Target, an AbiV family abortive infection protein from Microbacteriaceae: MGNFEGLNQRQAIALIEEMDSAKHLLAYGERTVRSAAFADTTRDPILTMLSIGVEKLLKVAVGLVALDESGAWPTQTVMKREFGHGVVKLDGLLREKLRAGIGDKSSYAQGWFAKVETDPVWPILLDALDAYGRSGRFYNLDLLADEPQSWDSPSAQWTLVENCAIDASPELQALRDAGFAGDMAAFNRLTRGTNTAIADSLHRWWEAIAVLGRHGLMGEHNKAFGFEVHPNAVGRQIEGDAQ

Starting design, a 76-residue minibinder: MSAERRRLMRQMNESIRRGKRLVRMYEAVEGGADPKTKKELAVLIWQVEWDIMQYLSDLNIPMTMDELIEELKKPD

This is the structural model for those sequences.
């Protein structure tokens, strides 16, 4: 098969396993966002699954671009030097490559790219995942060791994500007004709607990466990536998913 | 009262106690701590207030956010 040209057999197996790891972390992180009732119990599991899943997907995507351009997967030194600066920078690098190639693609592919480029929630969510993956997961242990922190806590970053989702939606703002005034059914709808907005932002980005991969934007020989990592490639739970 | 409702009440009461403790910590900080400590406490208080509102919603107990904020200022 001509897929992923430039990889030896060991690398190809590792790539398949990394794609599987990324999509399953994204799927369960998204499911946890959609079903979250309480920030206290769900924030850290969400940030853990999504920060790792997003990093893995972005590193694979950027690696495939490099494989297509140079014929070889980046060395560990290149991965650390060029790609070891967190998911905000990785997403930016991928975006530059996608932007350069998207004009030659179908209106369907261009539409998917535009959905991500215009999403007001994704940049704030990505910032929170970047902070968590870089140092935020040990934020409190560092403070207990008396190391000053210049970054906002994971709690503060997640609050920004939730507020961004609400601020982008007149409907959620109305539900917040009503819920804060004591309409408890409105408050429940606010929680579910905020979760949905955040999860949908992640889902659009994830699906766009897959769709654009299918269209050869990470390489004409790497299109299988877009099928392997698509949200629809994740199996159901045995007891079902109450989506 | 059902077992599930009793469990939710206990969890809500634990969150209220946590909220009151965080508010007392925040009030104690106003005289001397750095701005990051106050900001972090404010974020934690806000998140607890949202969680308590969700418990109130699950229990079908009407309360405004302003009423909850004042409740958390009261001693245990």

The site is largely helical. It combines a hydrophobic patch (target Ile166, Phe180, Met184, Phe187 and Leu190), a polar stretch from Ser155 to Asn163, and an edge formed by Phe38, Ala39 and Asp40. The binder meets it mainly with its second helix, setting Trp50 against the patch.

All structures and outcomes here come from computational prediction, not measurement. Each mutant is compared with the template, the best design up to that point, and swaps always refer to binder residues.

## Mutant 1

Glu40→Phe/Met53→Tyr/Pro62→Leu is predicted to be strongly deleterious, leaving no reliable complex. In the template, Glu40 hydrogen-bonds to target Tyr139, which phenylalanine cannot do. Met53 rests on target Phe187 and loop residue Pro62 is peripheral, but any of the swaps could contribute.

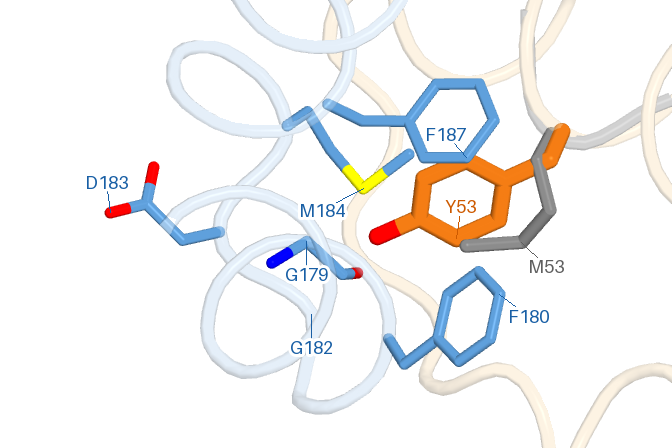
Met53→Tyr overlaid on the template pose near target Phe180, Met184 and Phe187, with the old side chain gray, the new one orange and the target blue. The close-ups each come from a single predicted structure, whose polar contacts are dashed; the description keeps to bonds found in a majority of the models.

## Mutant 2

Lys39→His/Met65→Leu is predicted to be severely deleterious, and its placement is uncertain. Mostly neutral histidine is a poor substitute in Lys39's salt bridge to target Asp152. Branched leucine may also fit target Phe180 less well than flexible Met65, in the third helix.

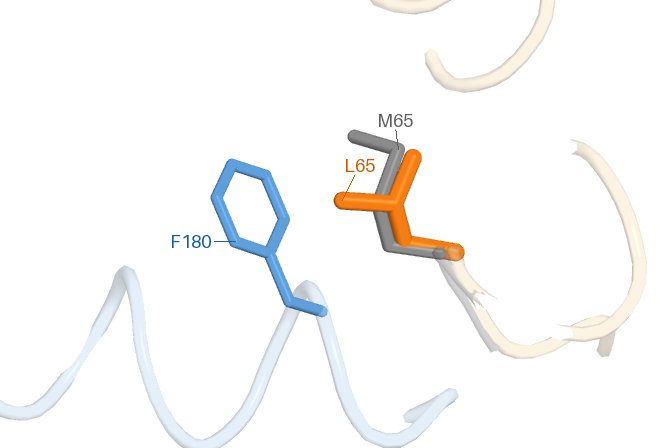
Met65→Leu beside target Phe180.

## Mutant 3

For Ser57→Thr/Pro62→Asn, the predicted effect is deleterious. Thr57 still touches target Met184 but loses serine's hydrogen bond to its backbone, and Asn62 remains marginal. Binder Lys36 gains a bond to target Tyr139, while binder Gln47 stops packing on Ser155. Threonine's extra methyl may be awkward here, though neither swap is isolated.

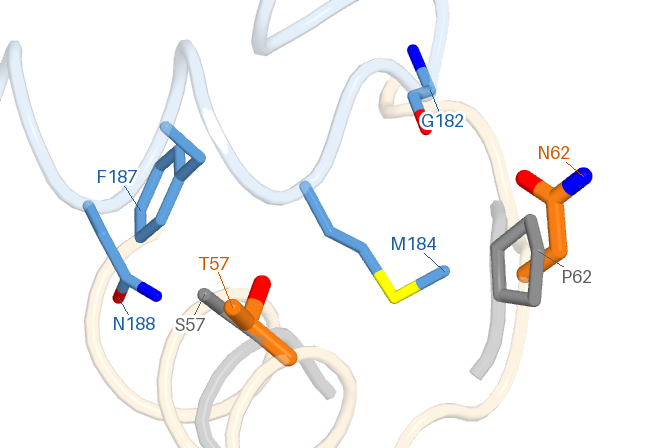
Ser57→Thr/Pro62→Asn near target Gly182, Met184, Phe187 and Asn188.

## Mutant 4

Arg18→Gly/Asp51→Trp/Ile61→Val is predicted to be strongly deleterious, with no dependable pose. Despite the like charge of target Asp40, binder Asp51 hydrogen-bonds to the backbone of Ala39 and Asp40, an arrangement tryptophan is unlikely to reproduce. The other positions only graze the target, although glycine could destabilize the first helix.

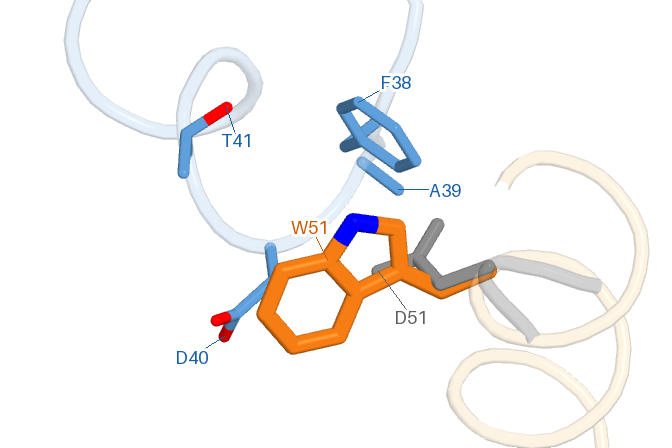
Asp51→Trp overlaid on the template pose beside target Phe38, Ala39 and Asp40.

## Mutant 5

The prediction for Lys39→His/Glu40→Ile/Val43→His is sharply deleterious, and no convincing complex forms. These swaps remove the charged partners of target Asp152 and Tyr139, and put a larger, polar ring where Val43 fits against target Ser155 and Ala156.

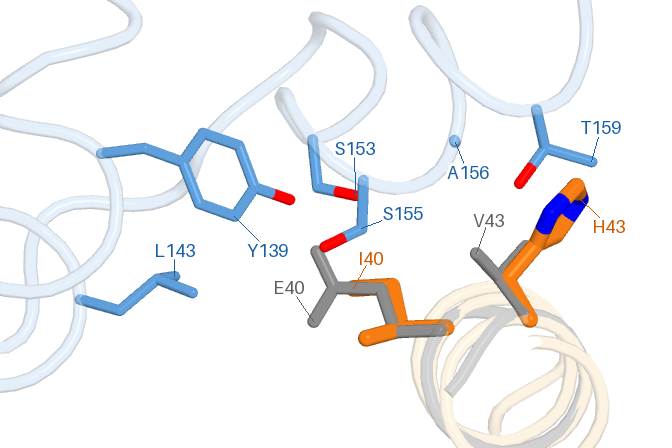
Val43→His/Glu40→Ile overlaid on the template pose near target Tyr139, Ser155 and Ala156.

## Mutant 6

Arg18→Asn/Lys36→Gln is predicted to be highly deleterious, with the binding mode unresolved. Arg18 only brushes target Asp40, and Lys36 the loop around target Gln149, so contacts do not explain the result. Losing positive charge near acidic target residues might matter.

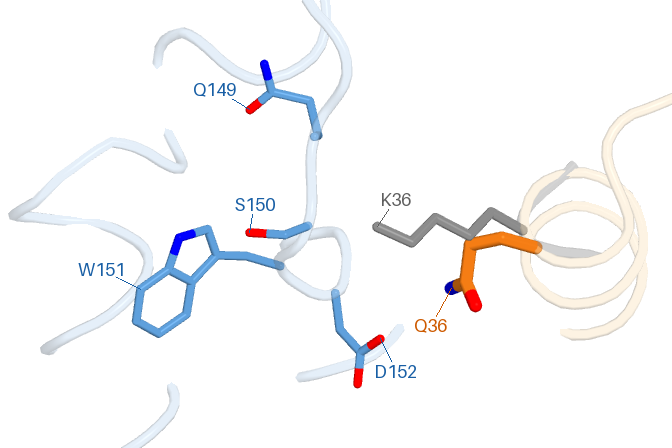
Lys36→Gln overlaid on the template pose beside target Gln149 to Asp152.

## Mutant 7

Leu44→Ser/Thr64→Tyr is predicted to be strongly deleterious and cannot be placed reliably. Leu44 hardly reaches target Ser155, so its role may be to support the binder's fold. Tyrosine may be too large where loop residue Thr64 lies against target Ala181.

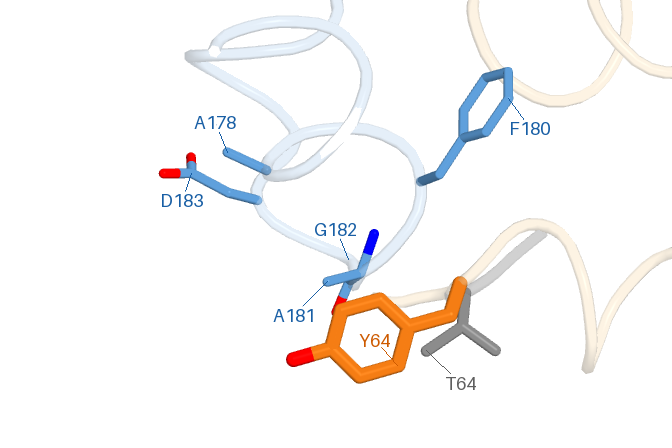
Thr64→Tyr overlaid on the template pose near target Phe180 and Ala181.

## Mutant 8

With Lys39→Phe/Tyr55→Phe, the predicted effect is severely deleterious and the pose uncertain. Position 55 keeps a ring that could pack on target Phe38, whereas position 39 can no longer pair with target Asp152. The lost charge is a plausible but unproven cause.

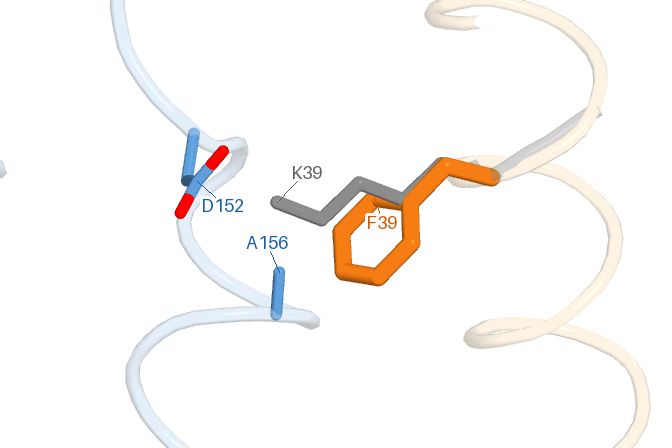
Lys39→Phe overlaid on the template pose near target Asp152 and Ala156.

## Mutant 9

Glu40→Tyr/Gln47→Ser is predicted to be strongly deleterious, yielding no trustworthy pose. Binder Gln47 hydrogen-bonds to target Arg43, Thr159 and the Ser155 backbone, and serine is probably too short to span them. The carboxylate facing target Tyr139 also disappears.

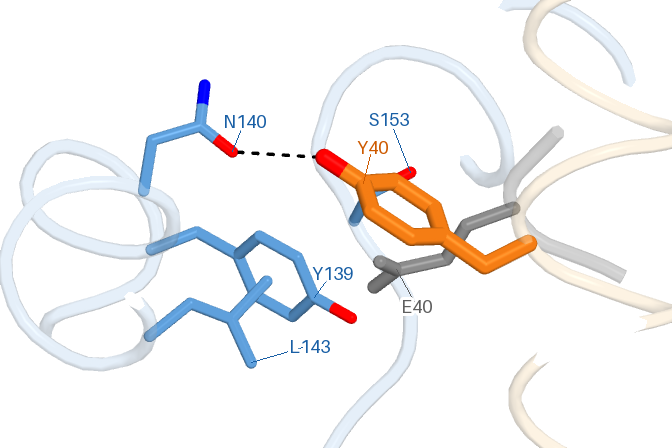
Glu40→Tyr near target Tyr139, Leu143 and Ser153.

## Mutant 10

Lys39→Tyr/Leu56→Phe is predicted to be heavily deleterious, again without a credible complex. Tyrosine cannot supply the salt bridge to target Asp152. Leu56 scarcely meets target Met184, and enlarging it might disturb the binder's own packing.

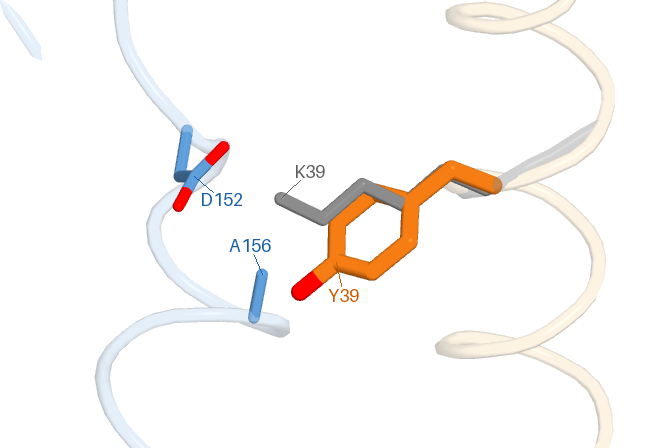
Lys39→Tyr overlaid on the template pose near target Asp152 and Ala156.

## Mutant 11

Glu30→Asp/Asp58→Leu is predicted to be beneficial and becomes the template. Asp58 only skirted target Phe38, whereas leucine packs against the ring, and binder Met53 gains contact with target Met184. Loop position 30 stays off the interface, so the new hydrophobic contact is the likelier cause. The improvement comes despite Ser57 losing its bond to the target backbone.

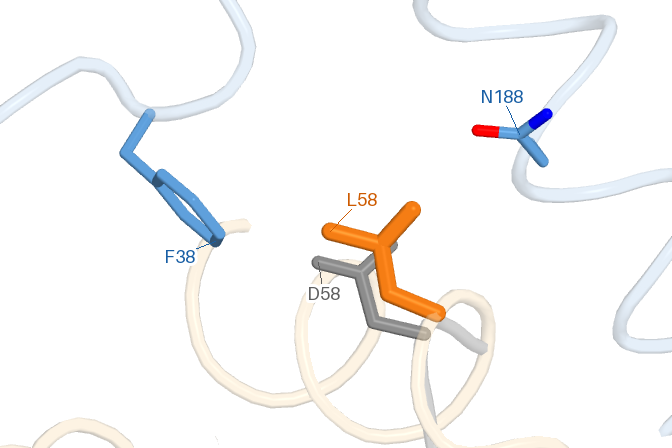
Asp58→Leu beside target Phe38 and Asn188.

## Mutant 12

The predicted effect of Trp46→Arg/Glu49→Arg is beneficial, and both swaps are carried forward. Trp46 lay against target Phe180. Arginine instead packs on target Thr159, forms a salt bridge with Glu162 and hydrogen-bonds to Asn163, so its reach and charge appear to suit this polar stretch. Arg49 makes no lasting contact, while binder Lys36 gains a bond to the target Gln149 backbone.

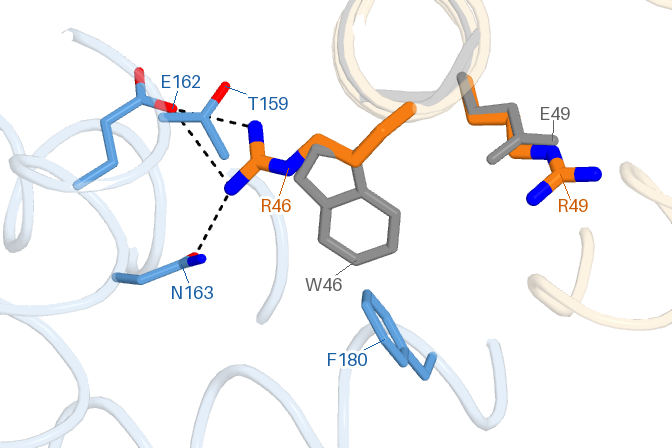
Trp46→Arg/Glu49→Arg with target Thr159, Glu162, Asn163 and Phe180.

## Mutant 13

Arg46→Thr/Met63→Tyr/Met65→Phe is predicted to be strongly deleterious. Short Thr46 loses all of arginine's contacts, binder Trp50 leaves target Ile166, and binder Gln54 loses its bond to Asn188 and its packing on Thr191. Phe65 preserves the contacts with target Phe180 and Tyr63 remains peripheral, which makes position 46 the leading suspect.

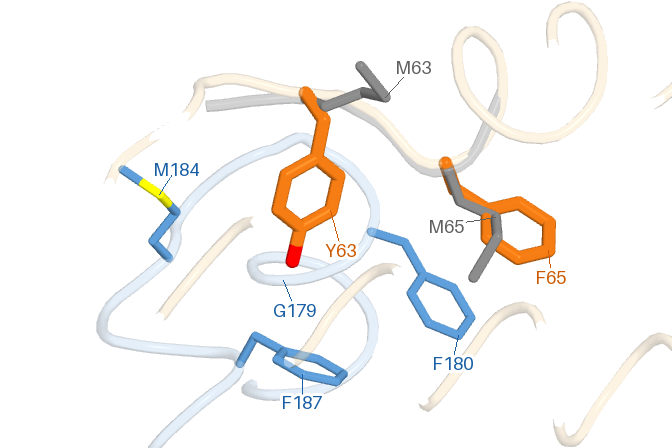
Met63→Tyr/Met65→Phe near target Gly179, Phe180, Met184 and Phe187.

## Mutant 14

For Asp51→Trp/Gln54→Thr, the prediction is severely deleterious, with no reliable placement. Asp51's bonds to the target backbone are again at stake. Threonine probably also lacks the length that lets Gln54 lie on target Phe38 while bonding to Asn188 and Thr191.

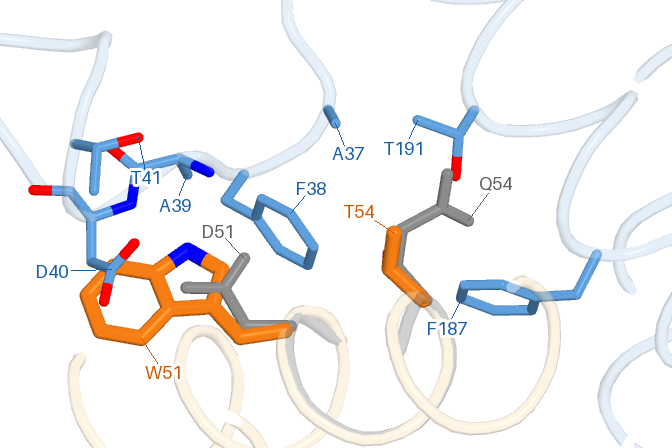
Asp51→Trp/Gln54→Thr overlaid on the template pose near target Phe38, Asp40 and Thr191.

## Mutant 15

Glu40→Phe/Leu58→Ile/Pro62→Leu is predicted to be strongly deleterious, and the pose is indeterminate. Phenylalanine cannot keep Glu40's hydrogen bonds, here to target Tyr139 and Ser153. Isoleucine may meet target Phe38 differently, and replacing proline may loosen the binder's loop.

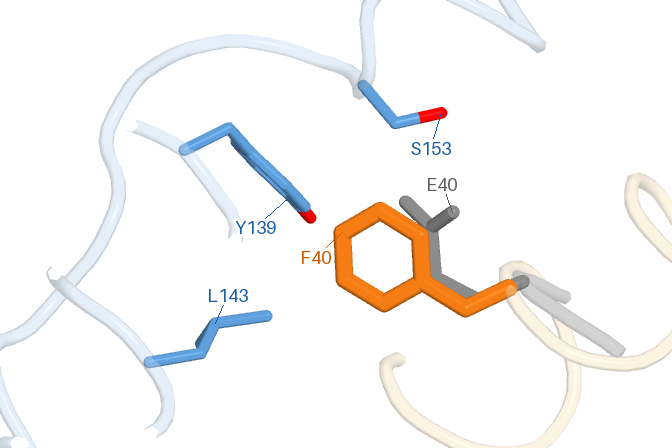
Glu40→Phe overlaid on the template pose near target Tyr139, Leu143 and Ser153.

## Mutant 16

Glu14→Lys/Gly31→Ala/Ser57→Ala is predicted to be beneficial, giving a new template. Ala57 packs on target Met184 and Asn188 just as serine did, and the other positions lie off the interface, so contacts do not account for the gain. Alanine's helix preference may help, and a small residue here would be consistent with the poorer threonine mutant.

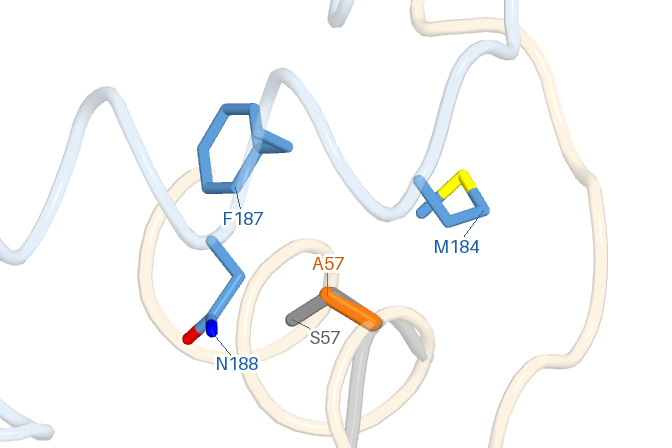
Ser57→Ala beside target Met184, Phe187 and Asn188.

## Mutant 17

Val43→Phe/Met53→Phe is predicted to be deleterious. Phe43 trades target Ser155 for Thr159 and Leu160, Phe53 extends onto target Phe180 and Met184, and binder Lys39 regains a salt bridge to Asp152 that the template lacks. However, binder Trp50 loses contact with target Arg176, and Ala57 with Asn188. The larger rings may gain local packing by displacing their neighbors.

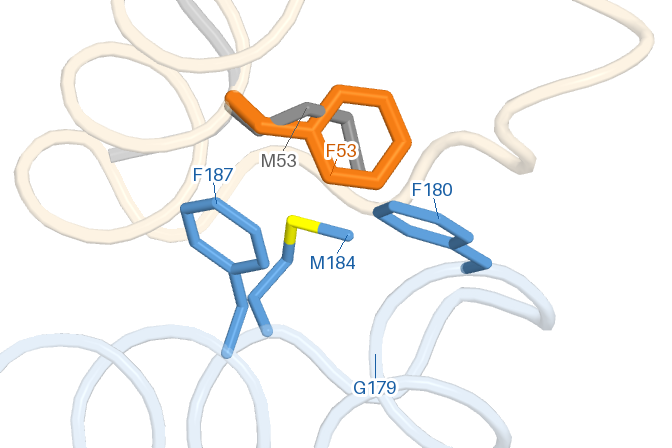
Met53→Phe among target Gly179, Phe180, Met184 and Phe187.

## Mutant 18

Asp51→Val/Ile61→Gln is predicted to be strongly deleterious, without a well-defined complex. Valine removes the like charge near target Asp40 but cannot accept hydrogen bonds from the backbone there. Ile61 has little contact with target Met184, though a polar replacement could affect the fold.

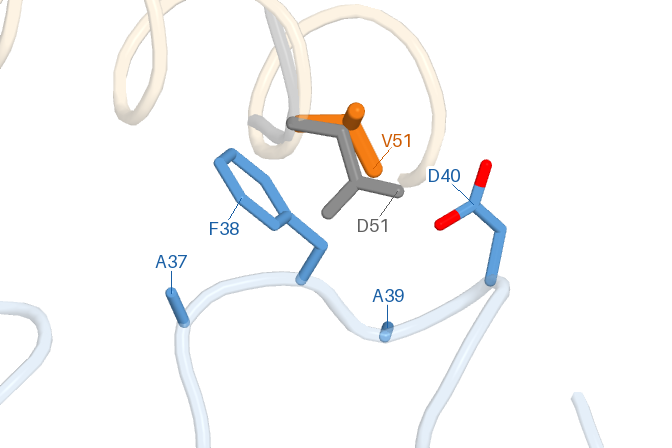
Asp51→Val overlaid on the template pose beside target Phe38, Ala39 and Asp40.

## What the target asks of a binder

The best design is mutant 16, which also carries the swaps of mutants 11 and 12. It is predicted to be far better than the start, with a confidently modelled interface.

Final sequence: MSAERRRLMRQMNKSIRRGKRLVRMYEAVDAGADPKTKKELAVLIRQVRWDIMQYLALLNIPMTMDELIEELKKPD

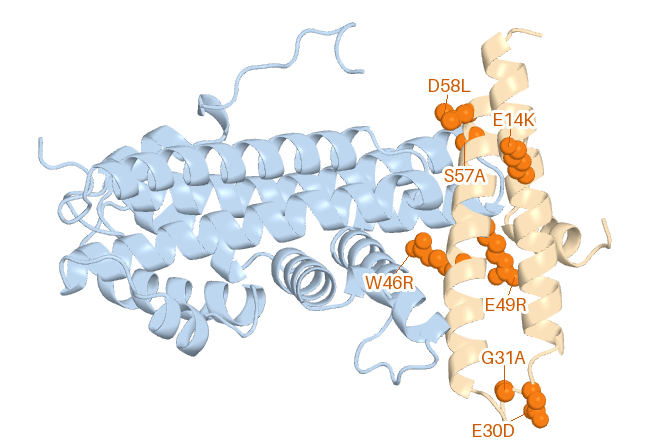
The final complex, with the target pale blue, the binder pale orange and side chains that differ from the start as orange spheres.

The predictions favor a helix that matches each part of the site. Binder Trp50, never varied, covers the hydrophobic patch, flanked by Met53 on target Phe187 and Met65 on Phe180. Tyr55 and Leu58 supply hydrophobic surface for target Phe38, while compact residues suit positions 43 and 57.

The polar contacts appear to need reach and specific partners: binder Arg46 for target Glu162 and Asn163, Gln47 for Arg43, Ser155 and Thr159, and Gln54 for Asn188 and Thr191. Carboxylates are favored at binder position 40, facing target Tyr139, and at 51, facing the Ala39 and Asp40 backbone. Lys39 seems worth keeping, although its salt bridge is absent from the final model.

Because swaps always came in groups, each assignment is an inference. Taken together, the predictions argue against replacing these polar side chains with hydrophobic or shorter ones, adding aromatic bulk at 43 and 53, or assuming that a residue with little target contact is free to change.